The target is an ATP-binding protein from Bacillales.

Target sequence: MKFTLNVNPDTQAIAFVDQVMDNYANVYNLPYKKELRFVVHELVINAVEAMGKIDACSEKEIQIHVYQSNEEIKVTVTDEAKGIAENDWDKVLQYDLNELDYSDRGRGLFFVKNMVDDIWFEHISETKFLVGISKKIYINEGL

Starting nanobody, numbered sequentially along its chain: DVQLVESGGGLVQPGGSLRLSCAASESISKFYVMAWYRQGPGEQRELVAVIMLGGITEYADSVKGRFTISRDNAKNMVYLLMSNLRPEDTAVYYCNRGMRPPWGQGTQVTVSS

This is the structural model for those sequences.
């Protein structure tokens, strides 16, 4: 199972993606529906907020890619903003930046990390930044 | 610490084709993103093509319809099939999992007019 959403970097897109993820989780009766909803919501908000800081963002988009196997769900969110500097990646995962009143991108990623099995970042190009997560969904074969 | 070795470059005439290969020192099945980049003479390194786990691909506008990225996780290989090559495609081509070190030696593609 796989699908891709290309959305405008605005608040209506956040609500739209939320509804798509809820429907997806319900139709496929996924475990961790609330966690999946929270995680994707946080990734998309971070992308929308980062895109709001750039001029001419109306011509740019956010891409959400969802891939599901029998064993896991993977989600990537790619935006066209600056991203998170490589030497800050550990910091955004180790601290609740909302409690620290950080204004930098990466708020909520500490909580995302604690809800998923893996989270990673990549600067795909000078203008494209990716955040990805994976979550195991099929851990019991002994029924 | 994965090592990536690019190969398959060479001299080709405009309109020609080449297939680039990237051999990884360890399993690429754990890498969600693999990509090809290129750097022309006096230019910055730029993204050419991306393949994500699940087979989702994206291309730079300058190569759409001419280049095809693929991956073979069982063989730990990533490929770039280039067709209808143009002089502006002349560059050193690199594979990586992101635009960050370490970089391999790359493979030179030269399209002579």
């Amino acid at each position: 199972m796989k699908f891709t959403l290309n959305v405008n970097p605005d608040t209506q897109a956040i609500a739209f993606v939320d509804q798509v993820m809820d429907n997806y989780a319900n139709v496929y009766n996924l475990p961790y529906k609330k966690e999946l909803r929270f995680v994707v919501h946080e990734l998309v908000i971070n992308a929308v907020e980062a895109m709001g800081k750039i001029d001419a963002c109306s011509e740019k988009e956010i891409q959400i890619h969802v891939y599901q196997s029998n064993e896991e769900i993977k989600v990537t969110v790619t935006d066209e903003a600056k991203g998170i500097a490589e030497n800050d990646w550990d910091k955004v995962l180790q601290y609740d930046l909302n409690e620290l009143d950080y204004s930098d991108r990466g708020r909520g990623l500490f909580f995302v990390k604690n809800m998923v099995d893996d989270i990673w970042f990549e600067h795909i190009s000078e203008t494209k930044f990716l955040v990805g997560i994976s979550k195991k969904i099929y851990i019991n074969e002994g029924l | 610490d994965v090592q990536l070795v690019e190969s398959g470059g060479g001299l080709v005439q405009p309109g020609g084709s080449l297939r680039l290969s990237c051999a990884a020192s360890e399993s690429i099945s754990k890498f969600y993103v693999m990509a090809w980049y290129r750097q022309g003479p006096g230019e910055q390194r730029e993204l050419v093509a991306v393949i994500m786990l699940g087979g989702i691909t994206e291309y730079a506008d300058s190569v759409k319809g001419r280049f095809t990225i693929s991956r073979d996780n069982a063989k730990n290989m990533v490929y770039l099939l280039m067709s209808n090559l143009r002089p502006e495609d002349t560059a050193v081509y690199y594979c990586n999992r992101g635009m960050r070190p370490p970089w391999g030696q790359g493979t030179q593609v030269t399209v002579s007019s």

All structures and binding effects here come from computation, not from measurement.

The first mutant swaps M to W at position 99, in the binder's CDR3, and is expected to help. M99 lies against the target's S125 and E126 and makes a backbone hydrogen bond with its H123. W99 keeps all this and also rests on target H123 and I124, suggesting that the broad ring covers this strand better. Elsewhere, binder V33 meets target E122, while binder L47 leaves target I124. This mutant becomes the running best.

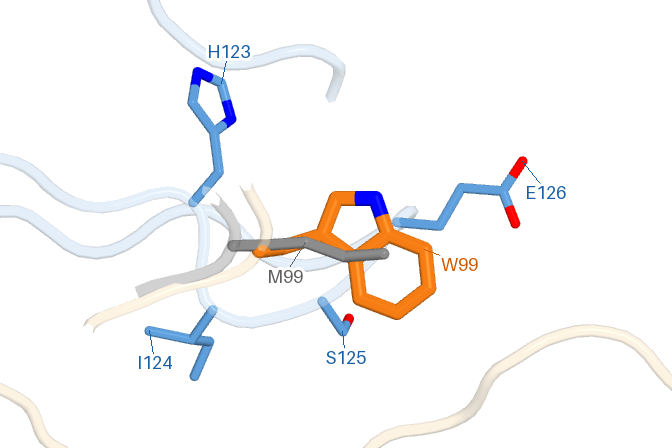
M to W at position 99, with the old side chain gray, the new one orange, and target H123, I124, S125 and E126 blue. Only one of the repeated predictions is pictured each time, with dashes for its possible hydrogen bonds; the text follows the consensus of the predictions, so the two can differ.

Swapping G to F at position 55, in CDR2, is expected to help. Glycine has no lasting contact, whereas the phenyl ring sits against target K2 and Y67, probably burying the lysine's carbon chain and part of the tyrosine ring. Binder V50 also gains contact with target I124 as W99 loses it, and binder L53 reaches target T76 and W120. F55 is carried forward.

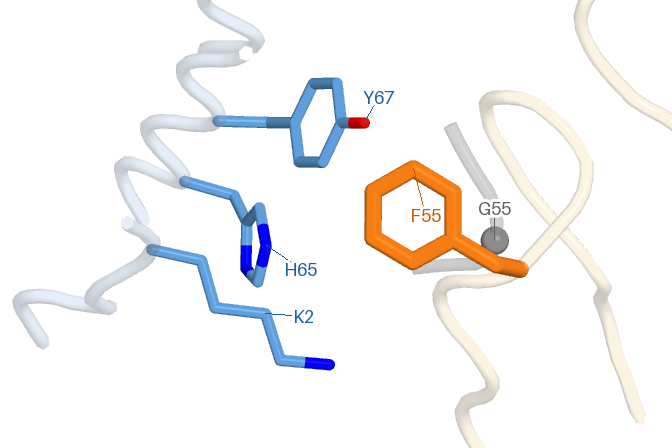
G to F at position 55, with target K2, H65 and Y67.

G to D at position 54, in CDR2, is expected to hurt. In the running best, G54 has no stable partner, and the aspartate only grazes target K74, without forming a salt bridge. The loop may need glycine's backbone freedom or tolerate an unpaired charge poorly. G54 stays.

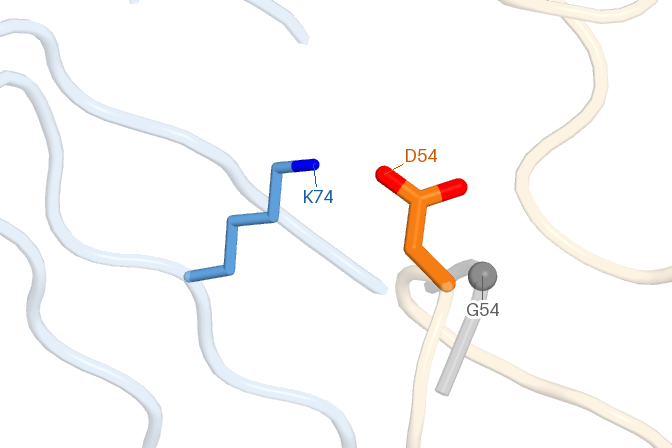
G to D at position 54, with target K74.

The next mutant, M to I at position 52 in CDR2, is expected to help. Both side chains touch target L130, so the contacts alone do not explain the gain. The stiffer, β-branched isoleucine may fit this hydrophobic spot with less loss of motion. I52 joins W99 and F55 in the running best.

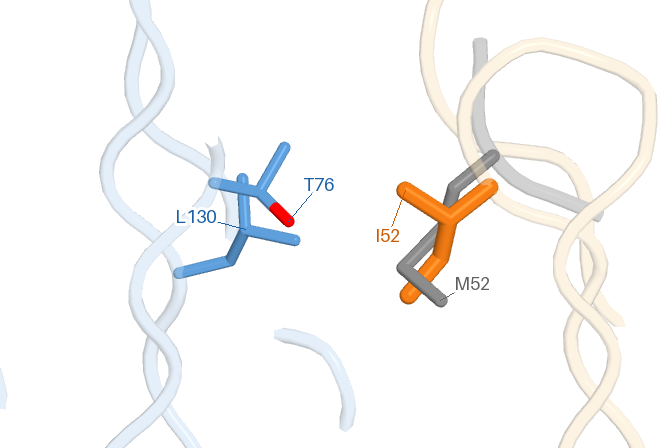
M to I at position 52, with target T76 and L130.

With I52 in place, G to D at position 54 is expected to hurt badly. Neither residue holds a contact with the target here. Aspartate fares poorly in both backgrounds, which suggests a cost within the loop, perhaps in how it positions the binder's neighboring L53 and F55. The swap is dropped.

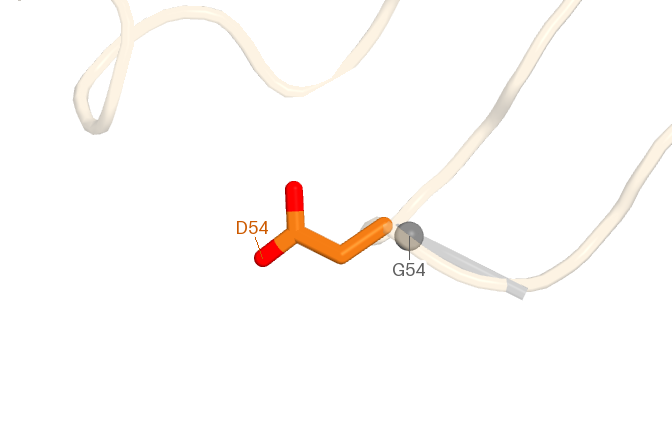
G to D at position 54, with no target residue near enough to be drawn.

At position 56 in CDR2, swapping I to L is expected to hurt. Either isomer leans on target H65, and no lost contact accounts for the result. Since the two are similarly hydrophobic, the placement of the branch probably matters. The running best keeps I56.

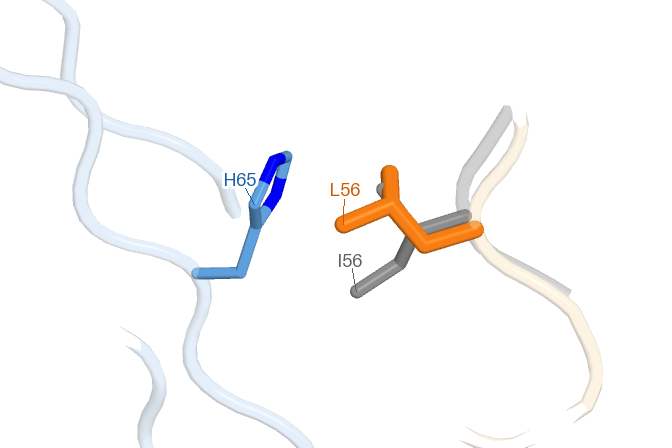
I to L at position 56, with target H65.

F to L at position 55 is expected to hurt. Phenylalanine spans target K2 and Y67, while leucine retains only Y67. A smaller aliphatic side chain seems unable to cover the whole patch, so F55 remains.

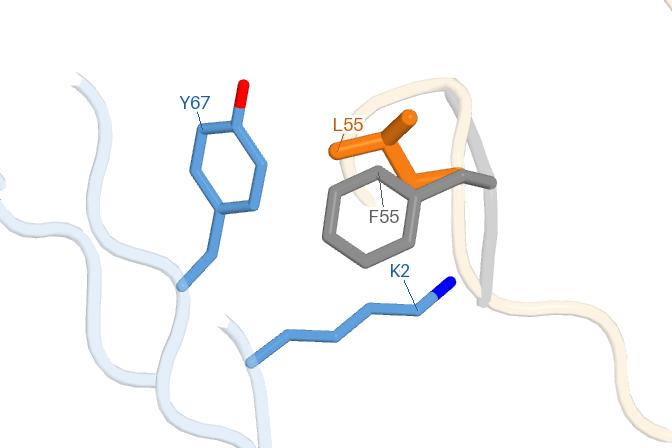
F to L at position 55, with target K2 and Y67.

In CDR1, the swap of V to H at position 33 is expected to hurt. Histidine meets target E122 and I124 just as valine does, but binder W99 no longer rests against target H123. The larger, polar ring may suit the nonpolar I124 less well and nudge CDR3 aside. V33 is retained.

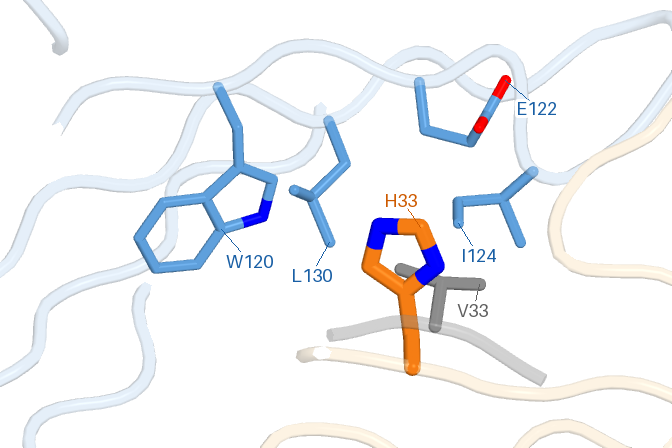
V to H at position 33, with target W120, E122, I124 and L130.

Swapping I to L at position 52 is expected to hurt. Contact with target L130 persists, leaving the cause unclear. Isoleucine now comes out ahead of both methionine and leucine, consistent with a preference for β-branching beyond simple hydrophobicity. I52 stays.

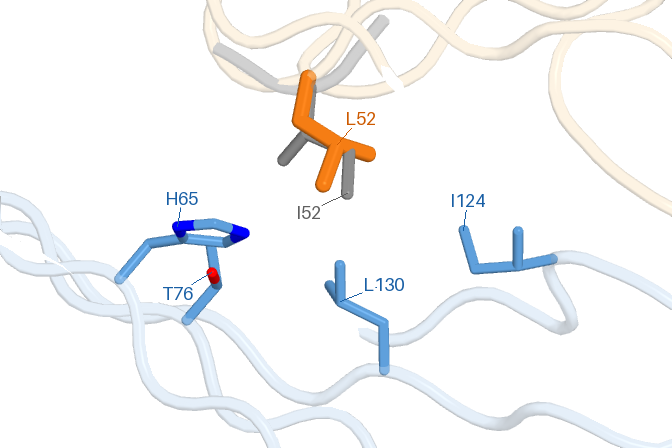
I to L at position 52, with target H65, T76, I124 and L130.

R to I at position 100, in CDR3, is expected to hurt severely. Arginine forms salt bridges with target E86 and E122 and lies along target W89. Isoleucine only touches E86. Short and uncharged, it cannot pair with the acids and no longer reaches the tryptophan, which probably explains the large penalty. R100 is kept.

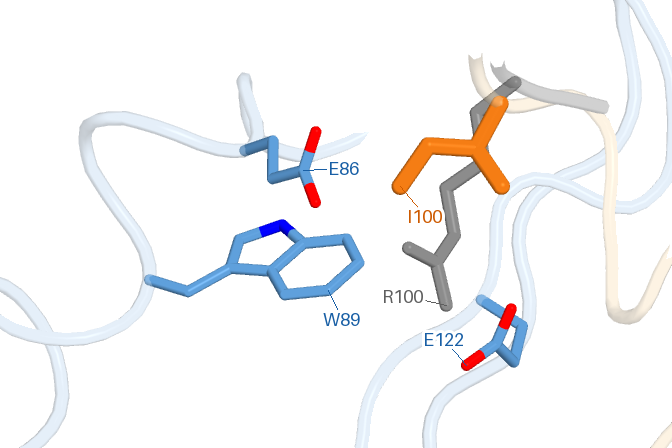
R to I at position 100, with target E86, W89 and E122.

The mutant with R to E at position 97, also in CDR3, is expected to hurt binding greatly. Both residues merely brush target E122, so direct contacts say little. Reversing the charge near that glutamate may turn a longer-range attraction into repulsion, or it may disturb the shape of CDR3. The running best is unchanged.

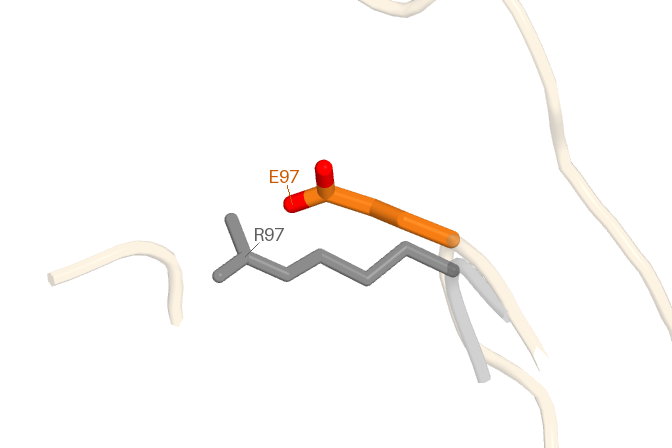
R to E at position 97, with no target residue close enough to show.

Y to H at position 32, in CDR1, is expected to make little difference. Tyrosine hydrogen-bonds to target D118 and sits against target W120, while histidine keeps only the W120 contact. The hydrogen bond therefore seems to contribute little as long as a ring is present. With no clear gain, Y32 stays.

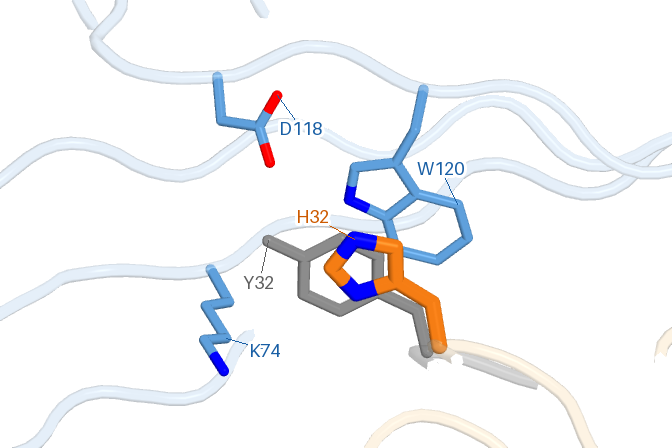
Y to H at position 32, with target K74, D118 and W120.

At position 33, V to I is expected neither to help nor to hurt. Isoleucine preserves the contacts with target E122 and I124, although binder R100 fits less closely against E122. The site apparently accepts an extra aliphatic carbon more readily than a histidine ring. The running best retains valine.

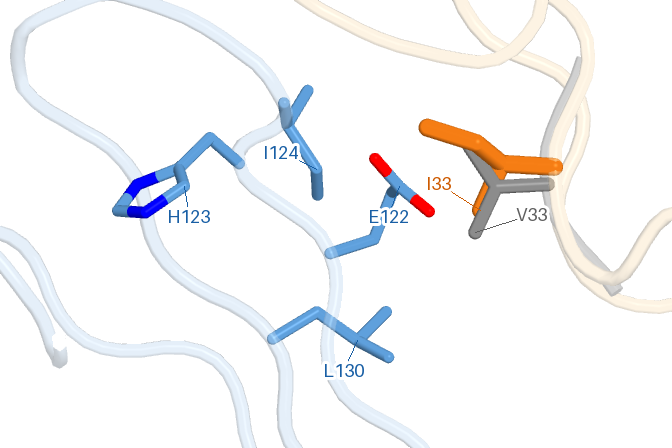
V to I at position 33, with target E122, H123, I124 and L130.

Swapping V to M at position 50, in CDR2, is expected to hurt a great deal. Both residues touch target I124, but the surroundings shift. Binder W99 regains I124, while binder V33 and R100 lose their close fit against target E122, and binder L47 parts from target S125. The longer side chain may crowd the interface and unseat its neighbors. V50 remains.

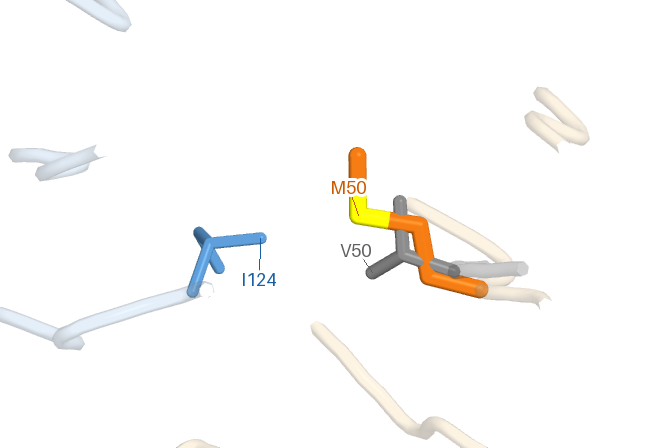
V to M at position 50, with target I124.

Back at position 55, swapping F to Q is expected to hurt. Of phenylalanine's two partners on the target, glutamine keeps Y67 but loses K2, just as leucine does. A polar and an aliphatic side chain both fall short, which suggests that the broad, flat ring is what bridges the two residues. The running best keeps F55.

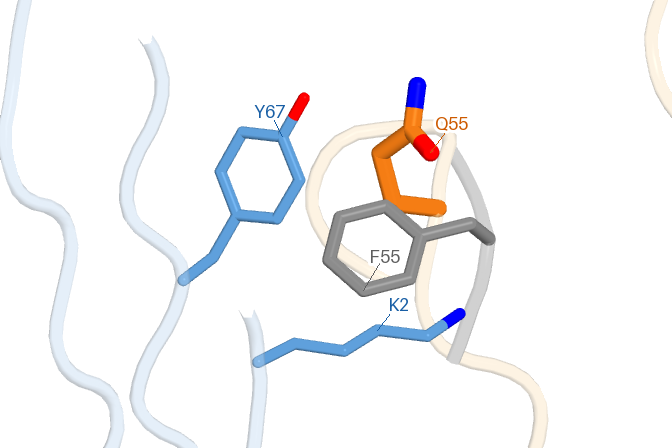
F to Q at position 55, with target K2 and Y67.

G to H at position 98, in CDR3, is expected to hurt sharply. Glycine only skims target E122 and H123. The mutant cannot be placed reliably on the target, so its contacts are unknown. There may be no room for a ring beside the backbone hydrogen bond from binder W99 to target H123, or the loop may require glycine. The swap is not kept.

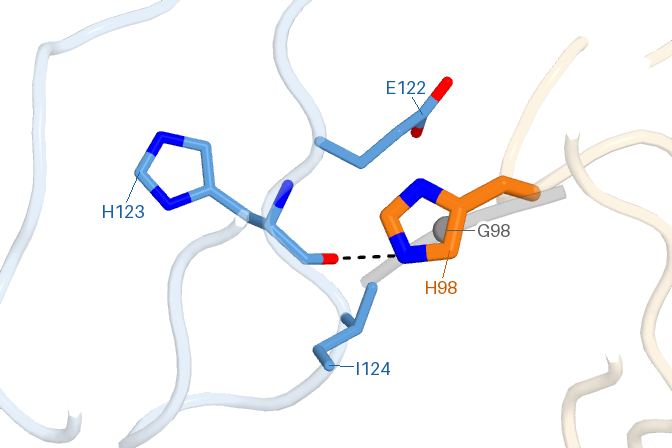
G to H at position 98, with target E122, H123 and I124.

The overall best design carries M to I at position 52, G to F at position 55 and M to W at position 99. Together these swaps are expected to help greatly relative to the starting nanobody, though confidence in the modelled interface is moderate.

Final sequence: DVQLVESGGGLVQPGGSLRLSCAASESISKFYVMAWYRQGPGEQRELVAVIILGFITEYADSVKGRFTISRDNAKNMVYLLMSNLRPEDTAVYYCNRGWRPPWGQGTQVTVSS

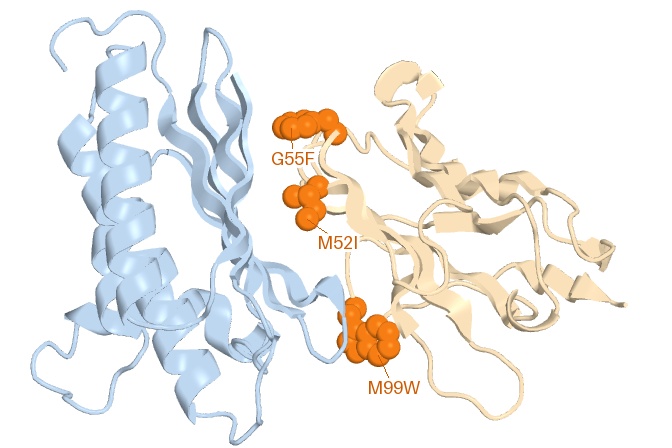
The final complex, with the target pale blue, the binder pale orange, and the swapped side chains I52, F55 and W99 as orange spheres.

For this target, the predictions favor large aromatic side chains at binder positions 99 and 55: tryptophan over the target's H123, S125 and E126, and phenylalanine across its K2 and Y67. They also favor arginine at 100, paired with target E86 and E122 beside W89, and keeping arginine at 97.

Against the target's strands, they favor compact, β-branched hydrophobic residues: valine or isoleucine at 33 and valine at 50 by target I124, isoleucine at 52 by L130, and isoleucine at 56 by H65. Position 32 accepts tyrosine or histidine against target W120. Binder Y37, L47, L53 and E58 also make contacts, but no mutant tests them.

The swaps predicted to cost most, and so to avoid, are isoleucine at 100, glutamate at 97, methionine at 50, and aspartate or histidine in place of the glycines at 54 and 98, respectively. Leucine at 52, 55 or 56, glutamine at 55 and histidine at 33 are also disfavored.